Nanobody design against a KTSC domain-containing protein

The surface this nanobody covers is a set of β-strands and neighboring loops, including the C-terminal tail, on a KTSC domain-containing protein from Oenococcus oeni. It mixes aromatic and aliphatic side chains with charged ones.

Target sequence: MEFRKVMSNNINHVGYDQNTGKLTVIFRDGRVYSYGNIAFKTYYSFINATSIGRYFAIYIKHRPYQRGY

Starting nanobody: EVQLLESGGGEVQPGGSLRLSCAASGFTLSNSIMSWYRQAPGKQREWVSIILSPTLDDYAESVKGRFTISRDNAKNTLYLQMSSLRAEDTAVYYCARLRRVDESVPDGGGAYYWGQGTLVTVKP

Co-folded model of the target and the binder:
């Protein structure tokens, strides 16, 4: 899984594995969210959103969690 | 039982150096996302540095070029090498194992794992 730093007040890093569809979102306060079955198009829209934090809250946060960093 | 024990804090003159250590027990440090935080008196706790892989670490802008995060997997220990210290770096420094927010089965009890902190004082 490859991580990138993102420009957000609350989200620090985002990791995505295109082979498994696993998405990991790391917050500045140390919370870690992990999700499975995330389409590449959703990941791409997420990291390119005008507000990464708002995109997460609306489209990603409430999806089923997946174990693992 | 998961434990994190920071050490290496102390008083130092401006421009000085310190190396902080964080001994981890009850889990394998290399299987976790590890980070350093600090809290100055009267201020909010702030992120300092994170290690995500052997080749990926990152730093808050205020410490880039002066601080280096590392780990020794054989000793299950995280480090923060601090150099060119400034008065603004005065804080309690915390080692942290980042917390999964898995609602059903939280790893390690479902909370952040923080050490008790080690005080770094940079004299004016």
């Amino acid at each position: 899984m490859e991580f990138r730093k993102v420009m957000s007040n609350n989200i620090n890093h985002v990791g995505y594995d295109q082979n498994t569809g696993k998405l990991t979102v790391i917050f500045r306060d140390g919370r870690v969210y992990s999700y499975g079955n995330i389409a590449f198009k959703t990941y791409y829209s997420f990291i390119n959103a005008t507000s990464i934090g708002r995109y997460f809250a609306i489209y990603i946060k409430h999806r089923p969690y997946q174990r693992g960093y | 039982e998961v434990q994190l024990l920071e050490s290496g804090g102390g008083e130092v003159q401006p421009g000085g150096s310190l190396r902080l250590s964080c001994a981890a027990s009850g889990f394998t440090l290399s299987n976790s996302i590890m980070s350093w935080y600090r809290q100055a008196p009267g201020k909010q706790r702030e992120w300092v540095s994170i290690i995500l892989s052997p080749t990926l670490d990152d730093y808050a802008e205020s410490v880039k070029g002066r601080f280096t995060i590392s780990r020794d997997n054989a000793k299950n220990t995280l480090y923060l090498q601090m150099s060119s210290l400034r008065a603004e770096d005065t804080a309690v420094y915390y080692c942290a194992r980042l917390r999964r927010v898995d609602e059903s089965v939280p790893d390690g009890g479902g909370a952040y794992y923080w050490g008790q902190g080690t005080l770094v004082t940079v004299k004016p």

All structures here are modelled, and the effects on binding are predicted by scoring those models, not measured. Numbering is sequential along each chain, with no antibody scheme, and residues belong to the binder unless marked as the target's.

At the start, CDR2 lies against target F3, H13 and I26, while CDR1 reaches target V32 and Y69. CDR3 pairs its backbone with target G30 and V32 and extends along the tail. Each variant is built on the best design so far and compared with it.

1. I33→V shortens a CDR1 residue resting on target V32 and Y69. Predicted binding is greatly reduced. No reliable pose emerges, but the swap removes just one carbon, suggesting that reach matters here.

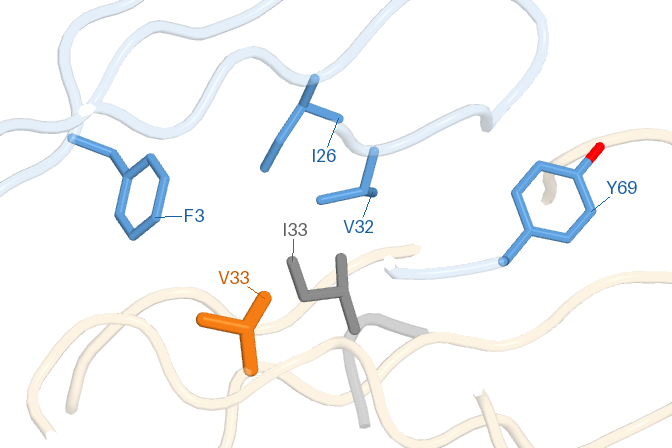
I33→V, with the old side chain gray, the new one orange, and target F3, I26, V32 and Y69 blue. Here and below, any dashes link polar atoms that lie close in one sampled model; the text goes by what most predictions agree on, which may be fewer bonds.

2. D58→Y + V101→I changes a CDR2 hydrogen-bond partner of target H13 and a CDR3 valine touching target R31, Y33 and Y65. The variant is a poorer predicted binder. Its placement is uncertain, and neither swap can be singled out.

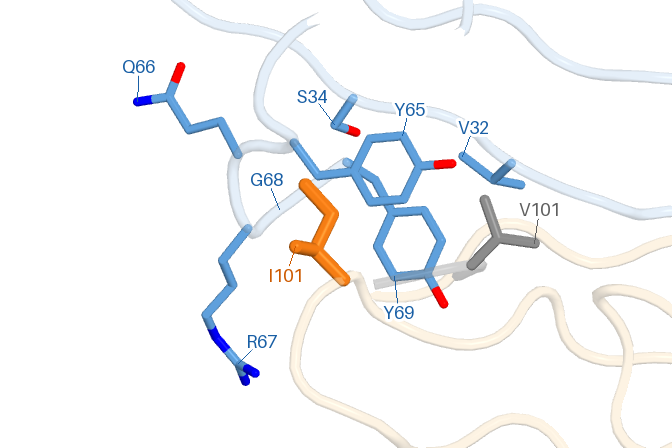
V101→I overlaid on the earlier pose, near target V32, Y65 and Y69.

3. L52→N + L98→S replaces leucines lying against target F3 and H13, and target G30 and V32, respectively. The pair is predicted to be very harmful. The new contacts are unknown, though smaller polar groups probably cover these nonpolar surfaces poorly.

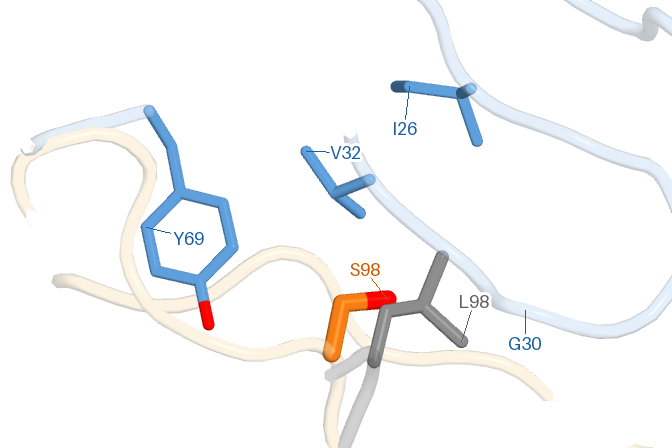
L98→S overlaid on the earlier pose, near target I26, G30, V32 and Y69.

4. L52→A trims the leucine that meets target F3 and H13. Predicted binding is reduced. The model settles on no clear arrangement; alanine is presumably too short to reach both rings.

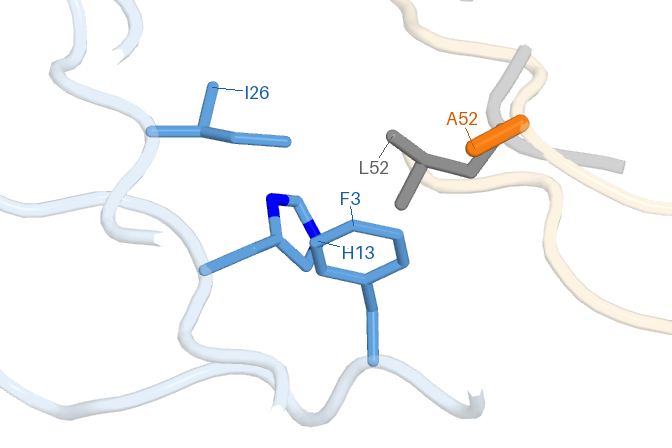
L52→A beside target F3, H13 and I26.

5. D58→K reverses the charge of the residue hydrogen-bonded to target H13. The variant is far inferior by the score. Its contacts cannot be read reliably, but lysine may lose that bond and repel nearby target K5.

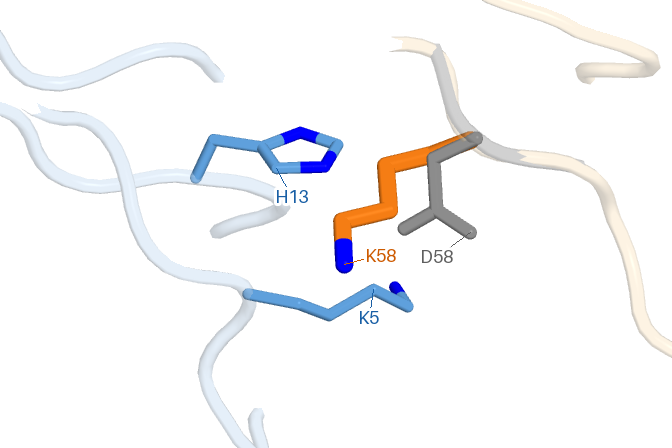
D58→K overlaid on the earlier pose, near target K5 and H13.

6. D58→Y + R99→V alters the same aspartate and a CDR3 residue whose backbone pairs with target G30 and V32. Predicted binding is sharply reduced, with no dependable pose. Every variant lacking D58 has lost so far, hinting that the acid matters, although R99→V may contribute.

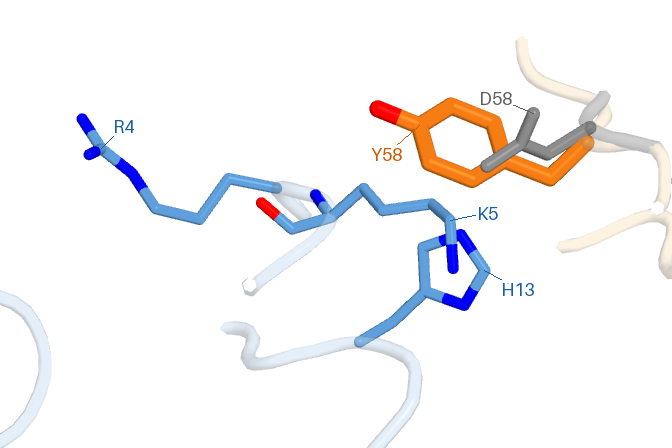
D58→Y overlaid on the earlier pose, near target R4, K5 and H13.

7. R100→Q + D107→Y changes two CDR3 residues. R100 bonds to the backbone of target Q66 and lies against target R67 and G68, while D107 has no lasting contact. The pair is predicted to be harmful, and the pose is unresolved. Any relief of repulsion between the arginines is apparently outweighed.

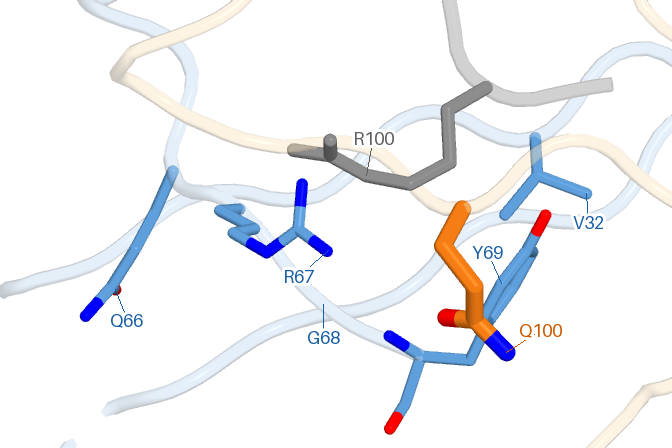
R100→Q overlaid on the earlier pose, near target Q66, R67 and G68.

8. E103→G removes a CDR3 side chain leaning on target Y65. This is a poorer predicted binder, without a trustworthy pose. Lost packing or a floppier loop could be responsible.

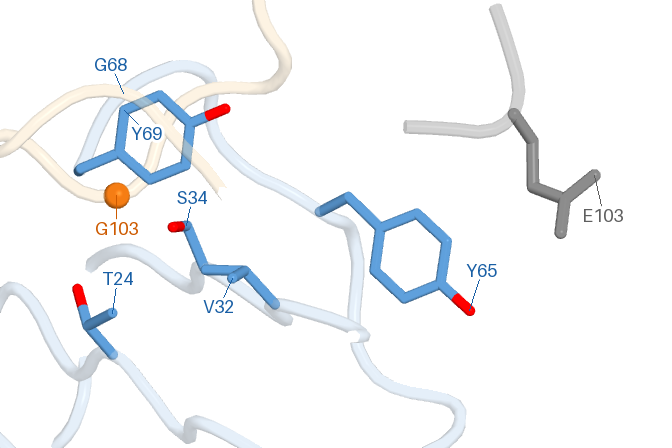
E103→G overlaid on the earlier pose, near target S34 and Y65.

9. R99→I + R100→T replaces the arginines that bond to the target backbone at G30, V32 and Q66. Predicted binding is greatly reduced. The geometry is uncertain, but adjacent β-branched residues might distort this stretch of CDR3.

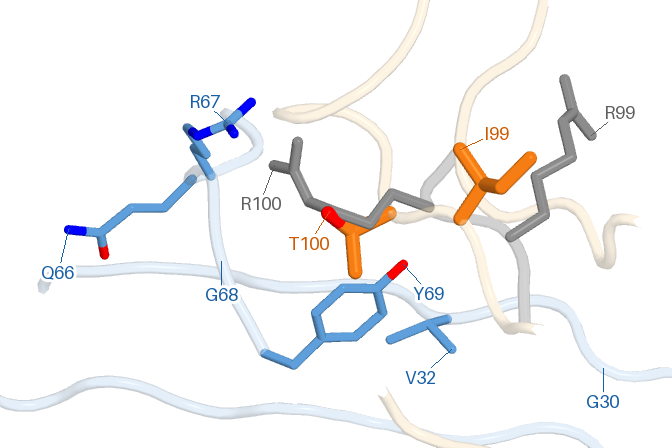
R99→I + R100→T overlaid on the earlier pose, near target G30, V32, Q66 and R67.

10. L52→I + D102→S reshapes the side chain on target F3 and H13 and removes an acid that grazes target Y65 and R67. Predicted binding is improved, and this becomes the best design so far. I52 keeps both ring contacts, while S102 has no steady partner. CDR3 shifts: R99 and V101 lose their backbone bonds to target V32, R99 pairs with target Y69, and L98 reaches target I26. The I33 backbone also bonds to target Y69. This rearrangement may explain the gain, though neither swap is isolated.

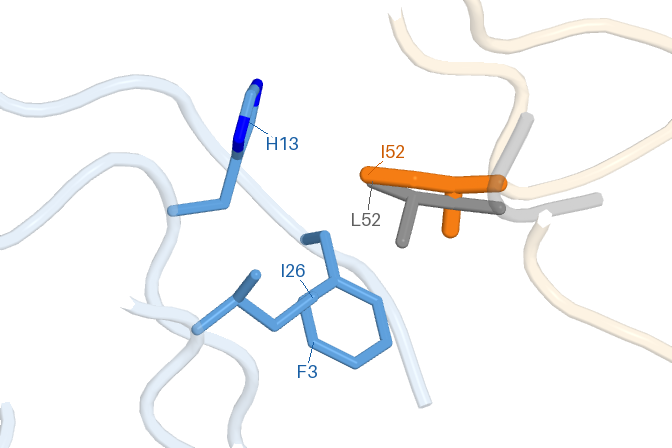
L52→I beside target F3, H13 and I26.

11. D58→Q + V101→M changes the partner of target H13 and a valine now lying on target Q66, G68 and Y69. The variant is a much poorer predicted binder and cannot be placed reliably. Losing the acid, crowding the tail, or both may be at fault.

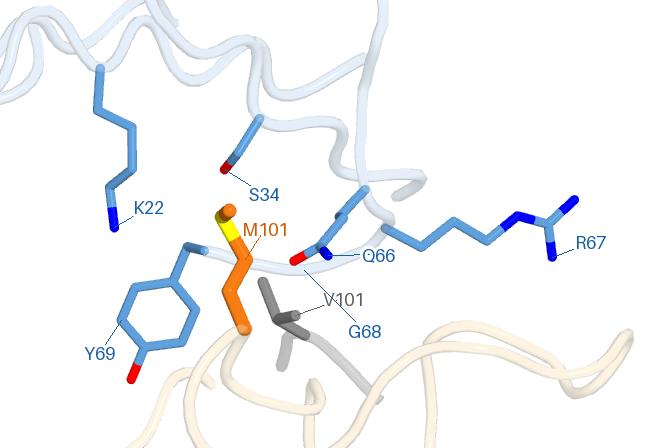
V101→M near target Q66, G68 and Y69.

12. I33→L + I50→Y alters one isoleucine resting on target F3 and Y69 and another, in CDR2, that brushes target H13 and I26. The pair is predicted to be very harmful. Without a clear pose, a mismatch in branching or bulk is only a plausible cause.

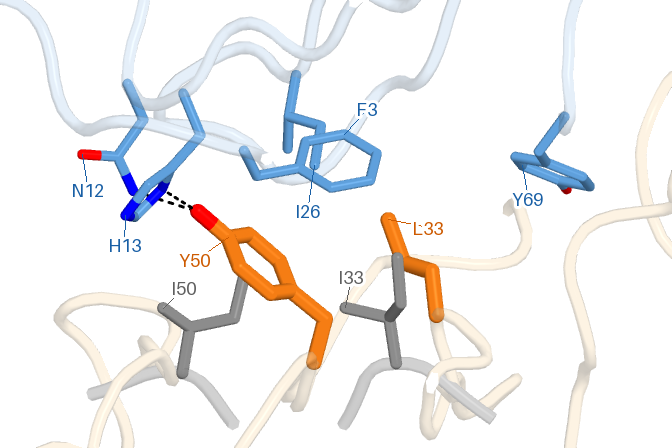
I33→L + I50→Y near target F3, H13, I26 and Y69.

13. I52→L + E103→G restores leucine against target F3 and H13 and removes a glutamate that now lacks a steady contact. The variant is far inferior by the score, and its pose is uncertain. E103→G also lost alone, so loop flexibility is a reasonable suspect.

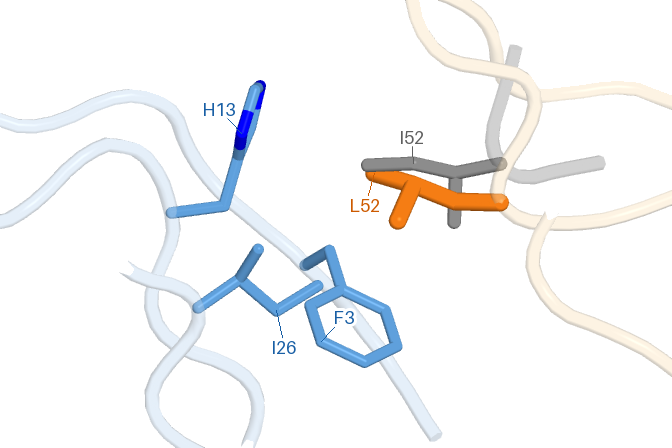
I52→L beside target F3, H13 and I26.

14. I52→L + V105→R combines the same reversion with a charge at a CDR3 position that has no regular target partner. Predicted binding is reduced. No convincing pose is available to explain the loss or divide the blame.

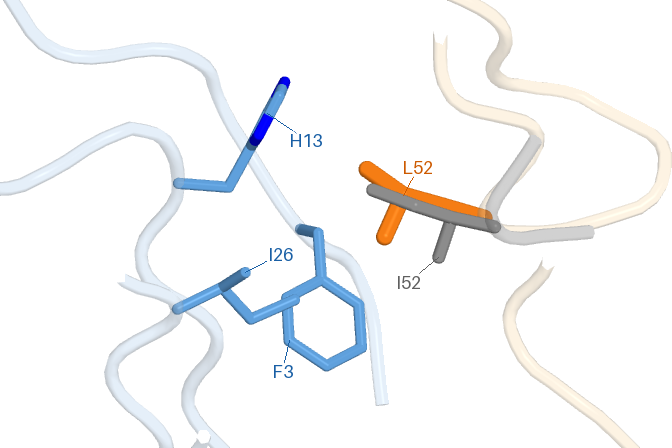
I52→L with target F3, H13 and I26.

15. E103→Y puts a ring in place of the glutamate, which makes no lasting contact. The swap is predicted to be very harmful and leaves the pose unsettled. Contacts do not explain this; E103 may support the loop's shape or offset the target's positive charge.

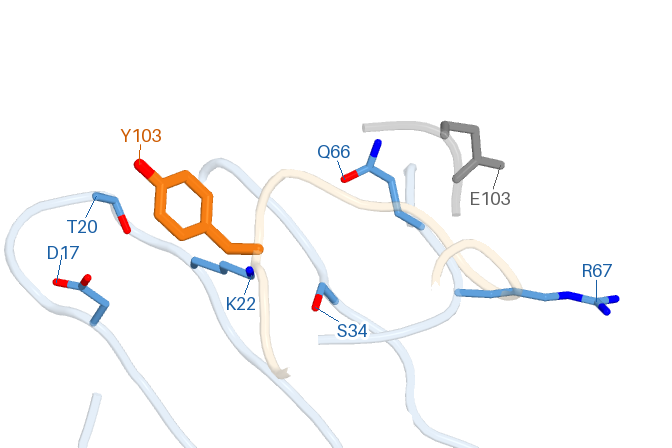
E103→Y overlaid on the earlier pose, near target K22, S34, Q66 and R67.

16. R99→E + E103→L replaces that glutamate along with the arginine that touches target G68 and pairs with the backbone of target Y69. Predicted binding is sharply reduced. The new contacts are unclear, but either swap could disturb the conformation of CDR3.

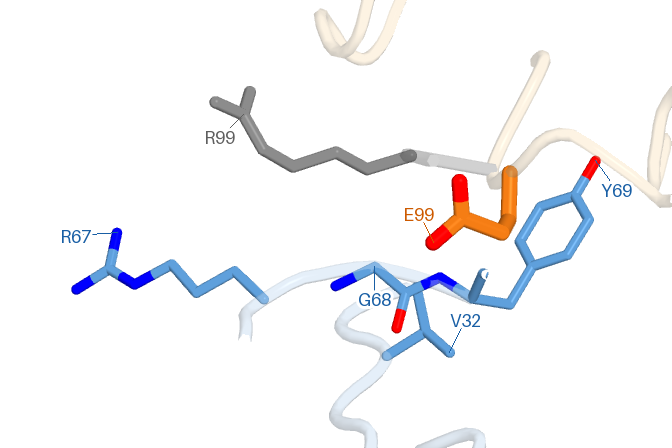
R99→E overlaid on the earlier pose, near target R67, G68 and Y69.

17. I50→H places a polar ring where isoleucine skims target H13 and I26. The variant is inferior by the score. H50 only grazes these residues and target N12. D58 gains a salt bridge to target K5 but loses its hydrogen bond to target H13, and framework Y37 loses its bond to the backbone of target R28. The exchange seems unfavorable.

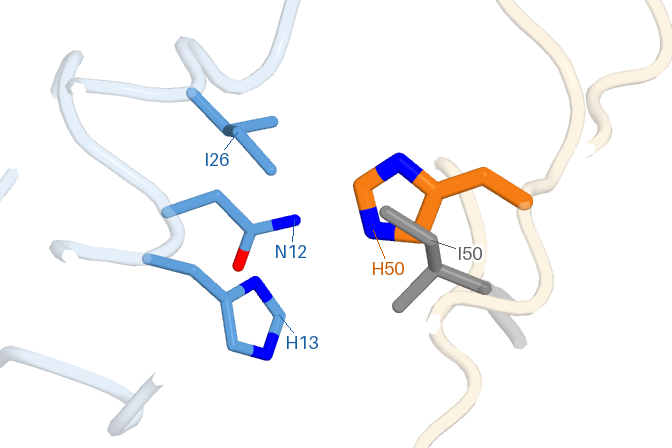
I50→H beside target N12, H13 and I26.

18. A111→D adds an acid at a CDR3 position with no steady target contact. Predicted binding is greatly improved, and the swap is carried forward. D111 forms a salt bridge with target R67 and a hydrogen bond to the backbone of target V32. D58 also gains a salt bridge to target K5, and R99 a bond to the backbone of target R67, while I33 and Y37 each lose a hydrogen bond. The new carboxylate probably anchors CDR3 to strand and tail at once.

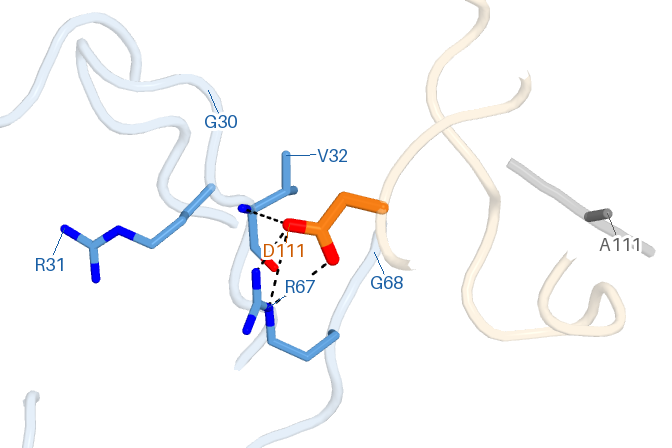
A111→D, with the old binder overlaid on the new pose, near target R31, V32 and R67.

19. I52→L + Y112→L changes the residue on target F3 and H13, plus a CDR3 tyrosine that covers target G30 and V32 and bonds to the former's backbone. The variant is a better predicted binder, and both swaps are kept. L52 holds both rings, L112 retains only packing against target G30, and framework W47 gains contact with target N12 and H13. That closer fit may outweigh the lost bond. I52→L lost with other partners, which points toward Y112→L, but no variant tests it alone.

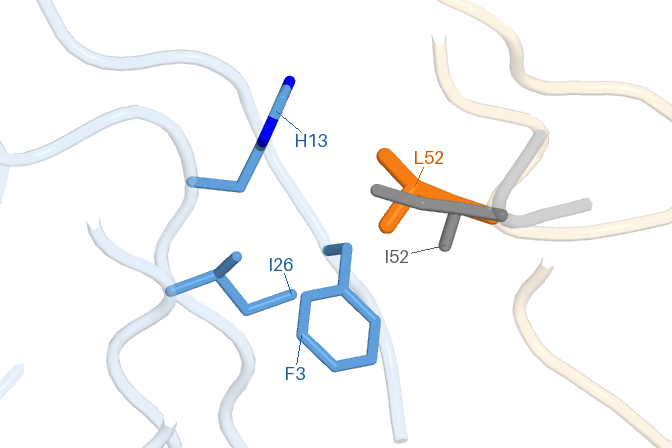
I52→L next to target F3, H13 and I26.

The best design overall carries D102→S + A111→D + Y112→L, with position 52 back at leucine. It is a far better predicted binder than the start, and its interface is modelled with confidence.

Final nanobody: EVQLLESGGGEVQPGGSLRLSCAASGFTLSNSIMSWYRQAPGKQREWVSIILSPTLDDYAESVKGRFTISRDNAKNTLYLQMSSLRAEDTAVYYCARLRRVSESVPDGGGDLYWGQGTLVTVKP

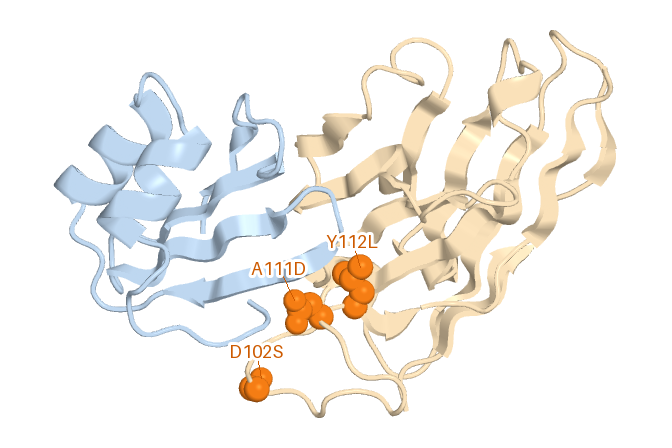
The whole final complex, with the target pale blue, the binder pale orange, and side chains that differ from the start as orange spheres.

For this target, the predictions favor a nonpolar center supported by acids. The clearest gain comes from D111, which engages target R67 and the backbone of target V32; D58 similarly serves target K5 and H13. Large aliphatic residues suit the center: I33 on target F3 and Y69, leucine or isoleucine at 52 on target F3 and H13, and L98 on target I26, V32 and Y69. R99, R100 and V101 hold the tail, although they were changed only in paired swaps, and leucine suffices at 112.

The predictions disfavor shortening 33 or 52, a positive charge at 58, and rings at 50. They also favor keeping E103, since every variant that replaces it fares worse, even when it has no steady contact to lose.